Designing a minibinder for a Knr4/Smi1-like protein

The target is a bacterial Knr4/Smi1-like domain-containing protein: MLSNKVIDYCQNQGWWHEDVPAEYEDALRKLGIDLDSDFAHFYLHADDGPTFYSRHQEIYQICWVMENTVYLEDMTVAQLTLGLPESYIPLDSFEGEGGFFYNRQTGEVALVELGESIERFLSGESTPQWASFSKFLEWYFELEEGGTE

The starting binder has this sequence: MHPILRRLLESFEADGYPLDGLSAEELTRLVMAVYGRRRDQAIIDAAGKSNSPKRLKYLERAAAQ

Predicted complex (target, then binder):
Amino acid sequence: MLSNKVIDYCQNQGWWHEDVPAEYEDALRKLGIDLDSDFAHFYLHADDGPTFYSRHQEIYQICWVMENTVYLEDMTVAQLTLGLPESYIPLDSFEGEGGFFYNRQTGEVALVELGESIERFLSGESTPQWASFSKFLEWYFELEEGGTE
Amino acid sequence: MHPILRRLLESFEADGYPLDGLSAEELTRLVMAVYGRRRDQAIIDAAGKSNSPKRLKYLERAAAQ
Repeated sequence: MLSNKVIDYCQNQGWWHEDVPAEYEDALRKLGIDLDSDFAHFYLHADDGPTFYSRHQEIYQICWVMENTVYLEDMTVAQLTLGLPESYIPLDSFEGEGGFFYNRQTGEVALVELGESIERFLSGESTPQWASFSKFLEWYFELEEGGTE
Repeated sequence: MHPILRRLLESFEADGYPLDGLSAEELTRLVMAVYGRRRDQAIIDAAGKSNSPKRLKYLERAAAQ
């Protein structure tokens, strides 16, 4: 399930809420997210406003942006423009000619960057950098012990 | 062309973006750059309608860039 390191971090920051908003559950259902996934476990409970901030980068509170923006239409734009499978959904606003994408089917997270990098990704020469959403968040919130995975 | 992309590109032309003569790579870079700006602005606009302290923190951070 969701990494205990991530849960502890969110609790220490004051971001972790035991009550789950009904509208956040609805957002994840509209996205086709398994409510038992670590992705859902995070987004149903962690809330620091419209986005989280770490490593000088914003990532969405995806339930909030689902409820407050036209996220689904914009998701389709990103998928079609970048040539990504529909299973990949954006976790941020693609600033700096790159962005993080979550694969709803595999649970993997990839950094997709324009240029040679996206070509290698789409061809299969490179693979998603994080095998799970928990691993991505451990990296994003700087919770990894000893470095690389 | 997918209707969402057609509508988007029509909106780019209406806003004065020169689309003629762009390579596929150039068009991709333009679309994603405008996409990012529009995403950020939509979040700023929606957050500005909230009284939540966490949304105020976000707005302050966005203003500082």

All structures and binding outcomes described here are computed rather than measured.

The first trial puts methionine in place of Arg39, in the binder's second helix. The arginine forms a salt bridge with the target's Asp74, hydrogen bonds to Tyr60 and Thr69, and lies against Tyr71. Predicted affinity falls, so the starting design remains the parent, the best design so far. Methionine still touches Tyr60, Tyr71 and Asp74, but the salt bridge and hydrogen bonds are gone. That loss probably outweighs the contacts gained elsewhere.

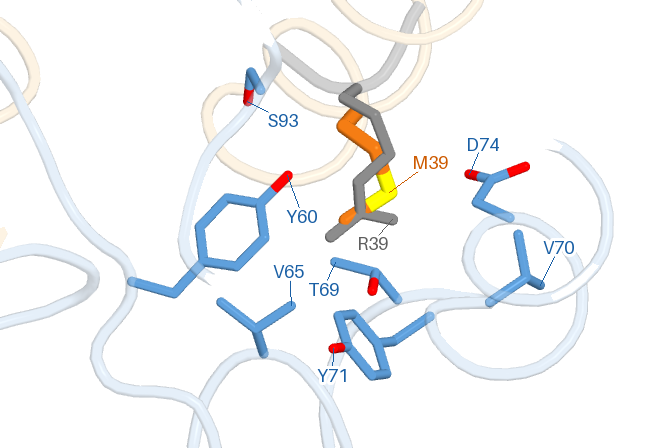
Methionine (new, orange) in place of Arg39 (old, gray), with target residues in blue, including Tyr60, Thr69, Tyr71 and Asp74. In every panel, a dashed line is a polar contact in that particular model; the text counts only contacts that most of the models share.

Next comes asparagine in place of His2, a binder loop residue resting on the target's Leu80. The change is predicted to be neutral and is not kept. Asparagine reaches the same leucine, suggesting that this contact does not need a ring.

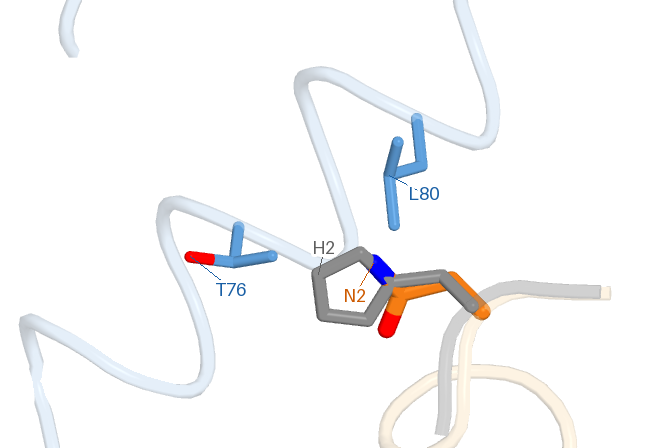
Asparagine in place of His2, near the target's Thr76 and Leu80.

In the binder's third helix, Arg55 leans on the target's Pro50 and Trp64. With lysine in its place, computed binding holds steady, and the parent stands. Lysine is also long and positively charged, and it meets the same two residues.

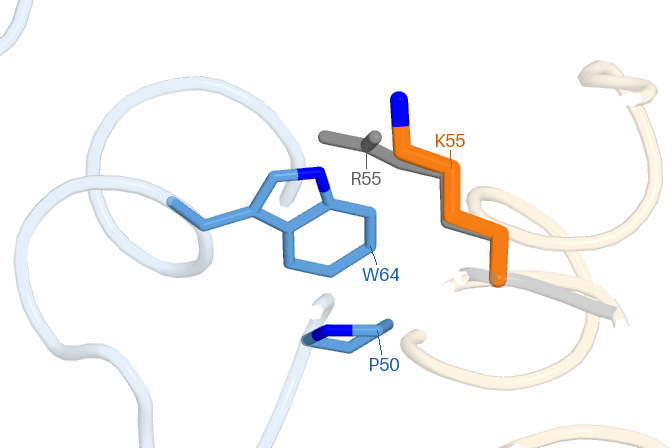
Lysine in place of Arg55, with the target's Pro50 and Trp64.

Another trial at this spot beside Pro50 and Trp64 puts asparagine in place of Arg55. Predicted affinity rises, and this variant becomes the parent. Asparagine keeps only the Pro50 contact, so the contacts do not explain the gain. One possibility is that it helps to shed a positive charge so close to the binder's own Lys54 and Lys57.

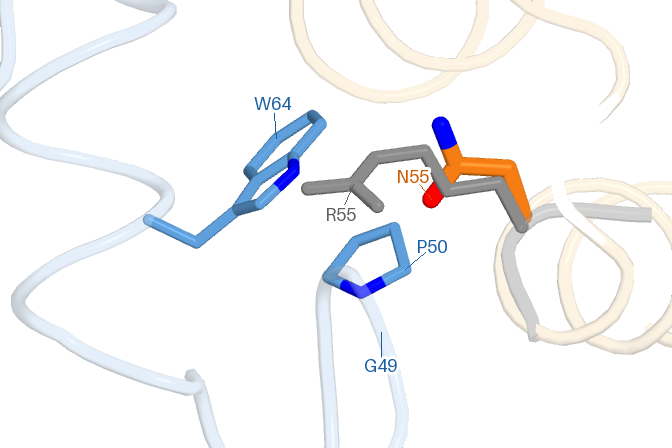
Asparagine in place of Arg55, with the target's Gly49, Pro50 and Trp64.

Back in the second helix, arginine goes in place of Asp40, which hydrogen bonds to the target's Ser93. Computed binding is about the same, and aspartate stays. Arginine gives up that bond for a salt bridge with the target's Glu95, apparently an even trade.

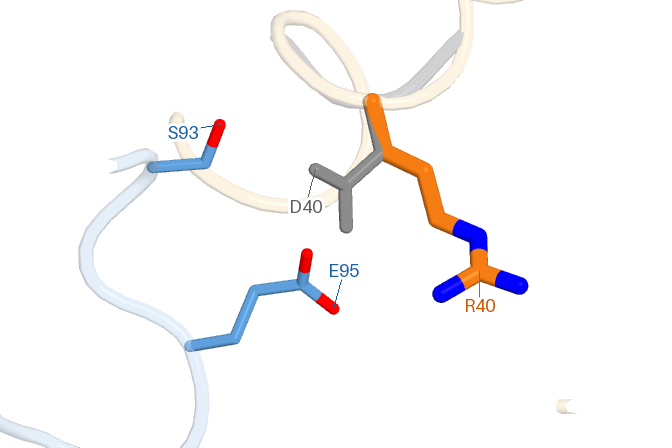
Arginine in place of Asp40, beside the target's Ser93 and Glu95.

Leu8, in the binder's first helix, touches the target's Val77. Phenylalanine in its place is predicted to be neutral, so the parent keeps leucine. The ring sits on the same valine and finds no new partner, which may be why its extra bulk adds nothing.

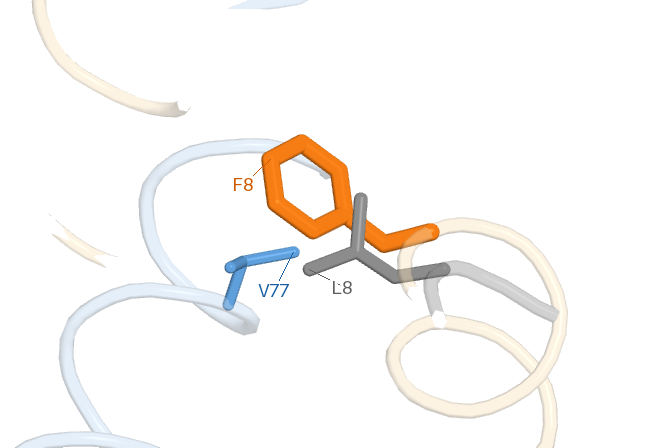
Phenylalanine in place of Leu8, next to the target's Val77.

A turn further along that helix, methionine goes in place of Phe12, which has no lasting contact with the target. Computed binding goes up, and Met12 joins Asn55 in the parent. Methionine does not engage the target either, although the binder's His2 now reaches the target's Thr76. The benefit is presumably indirect, perhaps because a flexible side chain lets the first helix settle differently.

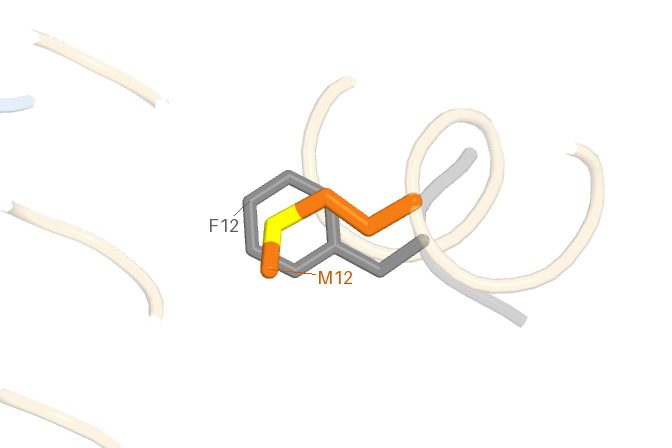
Methionine in place of Phe12, with no target residue near enough to show.

The next trial puts alanine in place of Gly48, a second-helix residue that also lacks a consistent target partner. Predicted affinity hardly moves, and the change is dropped. Alanine generally suits a helix better than glycine does, but here it adds no contact.

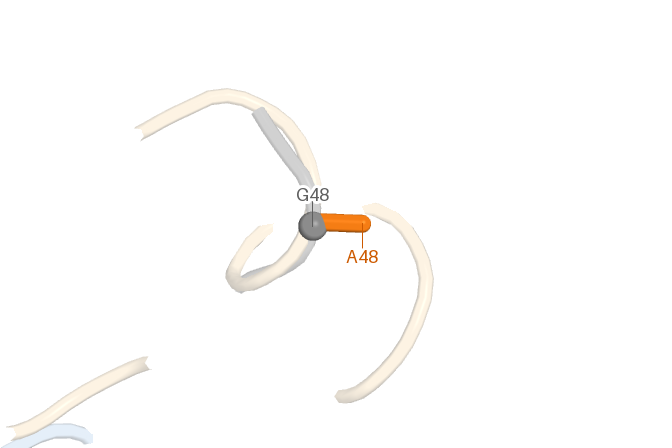
Alanine in place of Gly48, with no target residue close by.

Arginine in place of Asp40 is now tried on the parent carrying Met12, where the aspartate still bonds to the target's Ser93. It is again predicted to be neutral and left out. The salt bridge to the target's Glu95 forms as before while a few contacts shift elsewhere, a reminder that a new charge pair need not bring a net gain.

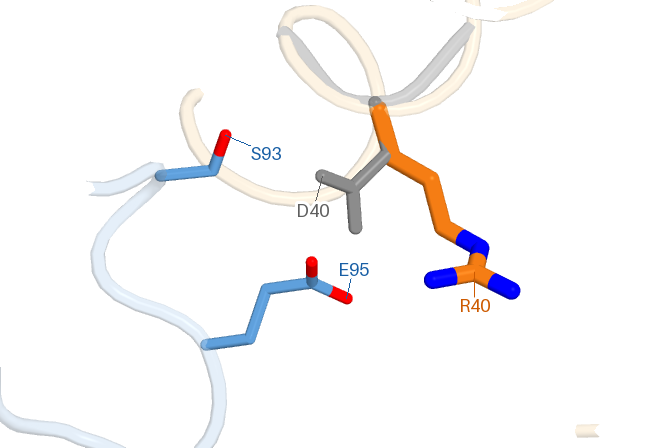
Arginine in place of Asp40, with the target's Ser93 and Glu95.

The binder's Ile4, in the first helix, lies against Glu73 and Thr76 on a target helix. With tyrosine in its place, computed binding stays level, and isoleucine is retained. Tyrosine holds both contacts, but the binder's Leu5, Leu8 and Thr28 lose touch with the target's Leu80, Val77 and Thr81, respectively. This part of the interface seems to tolerate some rearrangement.

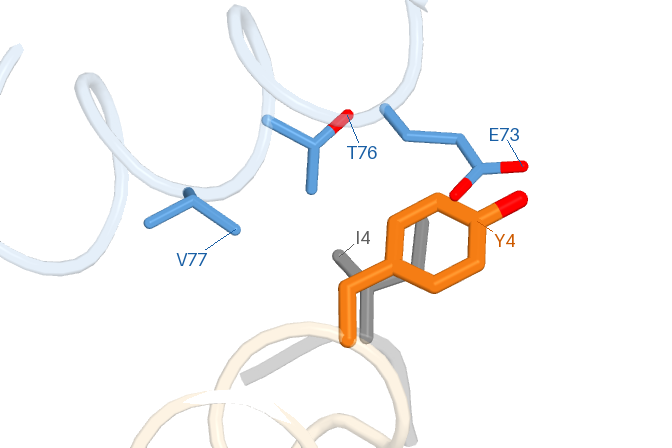
Tyrosine in place of Ile4, alongside the target's Glu73, Thr76 and Val77.

In the second helix, asparagine goes in place of Arg29, which forms a salt bridge with the target's Glu97 and touches its Leu114. Predicted affinity is essentially unchanged, and the parent stands. Asparagine keeps only the leucine contact, so the bridge probably contributes little, as is common when water competes for the charges.

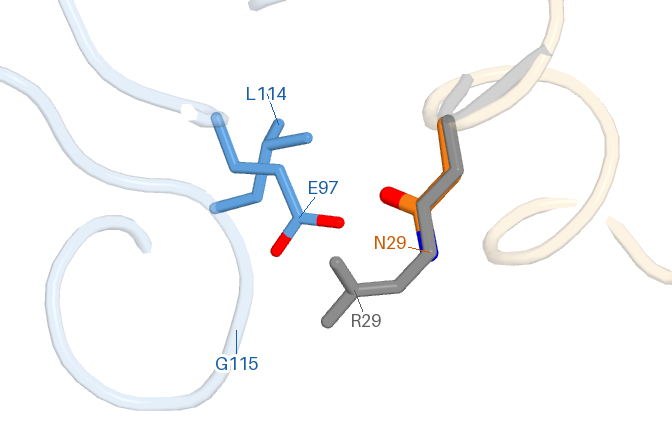
Asparagine in place of Arg29, near the target's Glu97, Leu114 and Gly115.

Asparagine in place of His2 comes up again, now that the histidine touches the target's Thr76 as well as Leu80. Computed binding shows no real shift, and histidine stays. Asparagine reaches only Leu80, which suggests that the Thr76 contact is not the main source of the gain from Met12.

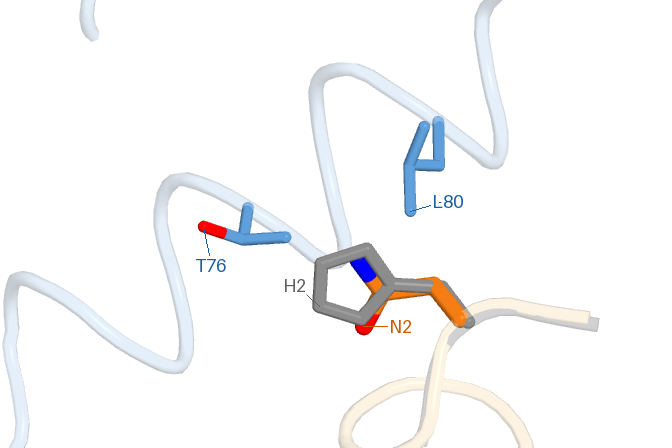
Asparagine in place of His2, with the target's Thr76 and Leu80.

The following trial puts phenylalanine in place of Asn55, whose only target partner is Pro50. The change is predicted to be neutral and is not adopted. The ring touches the target's Gly49, Pro50 and Trp64, while some contacts elsewhere slip away. Since phenylalanine does as well as asparagine, the drawback of arginine and lysine is more likely their charge than their size or their contact with Trp64.

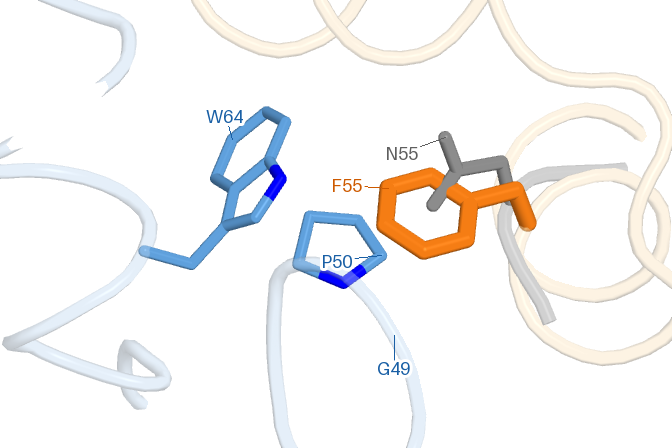
Phenylalanine in place of Asn55, beside the target's Gly49, Pro50 and Trp64.

Tyr35, in the binder's second helix, nestles against the target's Asp74, Val77, Ala78 and Phe94. Leucine in its place leaves predicted affinity about where it was, so tyrosine remains. Leucine loses Phe94 but holds the others, and a smaller hydrophobic side chain appears to be enough.

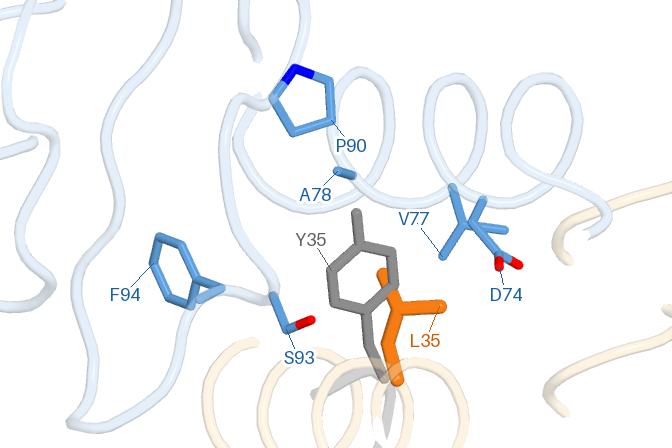
Leucine in place of Tyr35, among target residues including Asp74, Val77, Ala78 and Phe94.

One turn earlier, tyrosine goes in place of Met32, which sits among the target's Ala78, Thr81, Leu82 and Phe94. Computed binding goes down sharply, and the change is discarded. Tyrosine keeps those neighbors and even adds hydrogen bonds to Thr81 and the backbone of Ala78. However, the binder's Thr28 and Val31 come away from Thr81, and its Leu5 from the target's Leu80. The rigid ring probably fits this largely nonpolar site poorly and props the surrounding surfaces apart.

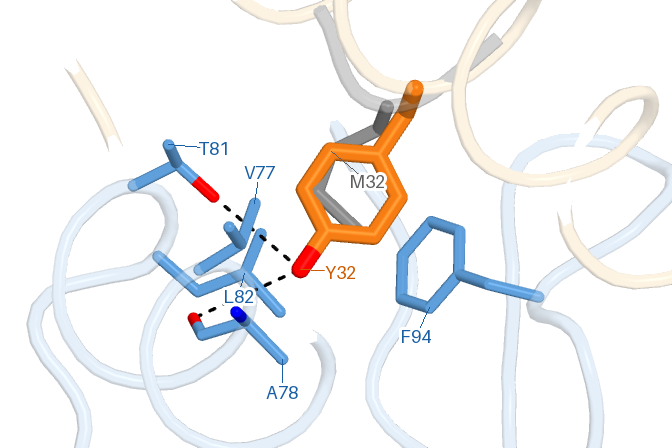
Tyrosine in place of Met32, among the target's Val77, Ala78, Thr81, Leu82 and Phe94.

Glutamate in place of Asp40 lengthens the binder side chain that hydrogen bonds to the target's Ser93. Predicted affinity stays much the same, and the parent keeps aspartate. Glutamate loses the bond and lies near the like charge of the target's Glu95, yet neither seems to matter much.

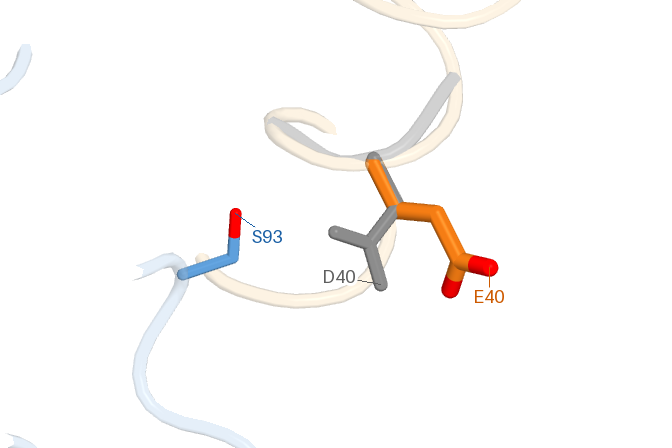
Glutamate in place of Asp40, next to the target's Ser93.

The best design overall carries methionine in place of Phe12 and asparagine in place of Arg55, and its predicted binding is far better than that of the start.

Its sequence is: MHPILRRLLESMEADGYPLDGLSAEELTRLVMAVYGRRRDQAIIDAAGKSNSPKNLKYLERAAAQ

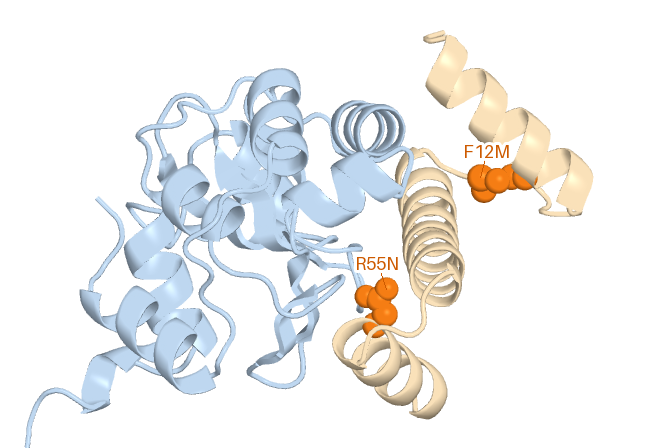
The final complex, with the target in pale blue, the binder in pale orange, and the side chains of Met12 and Asn55 as orange spheres.

The predictions favor a binder whose second helix carries the center of the interface, with two kinds of chemistry. Position 39 calls for a charged hydrogen bond donor, with arginine engaging the target's Asp74, Tyr60 and Thr69. Position 32 suits a flexible, nonpolar methionine against the target's Ala78, Thr81, Leu82 and Phe94. The binder's Ile43 also lies against the target's Pro50, Tyr60, Trp64 and Val65, and its Lys54, Lys57 and Arg61 meet the target's acidic Asp47, Asp48 and Glu58, though no trial tests these contacts.

Elsewhere on the binder, the predictions favor an uncharged side chain at position 55, small or large, and methionine over phenylalanine at position 12, away from the target. Positions 4, 8 and 35 accept either the aliphatic or the aromatic residue tried, and positions 2, 29, 40 and 48 are indifferent to the changes made. The choices to avoid, by these predictions, are a nonpolar replacement for Arg39, a positive charge at position 55 and, above all, a bulky tyrosine at position 32, even though it offers extra hydrogen bonds.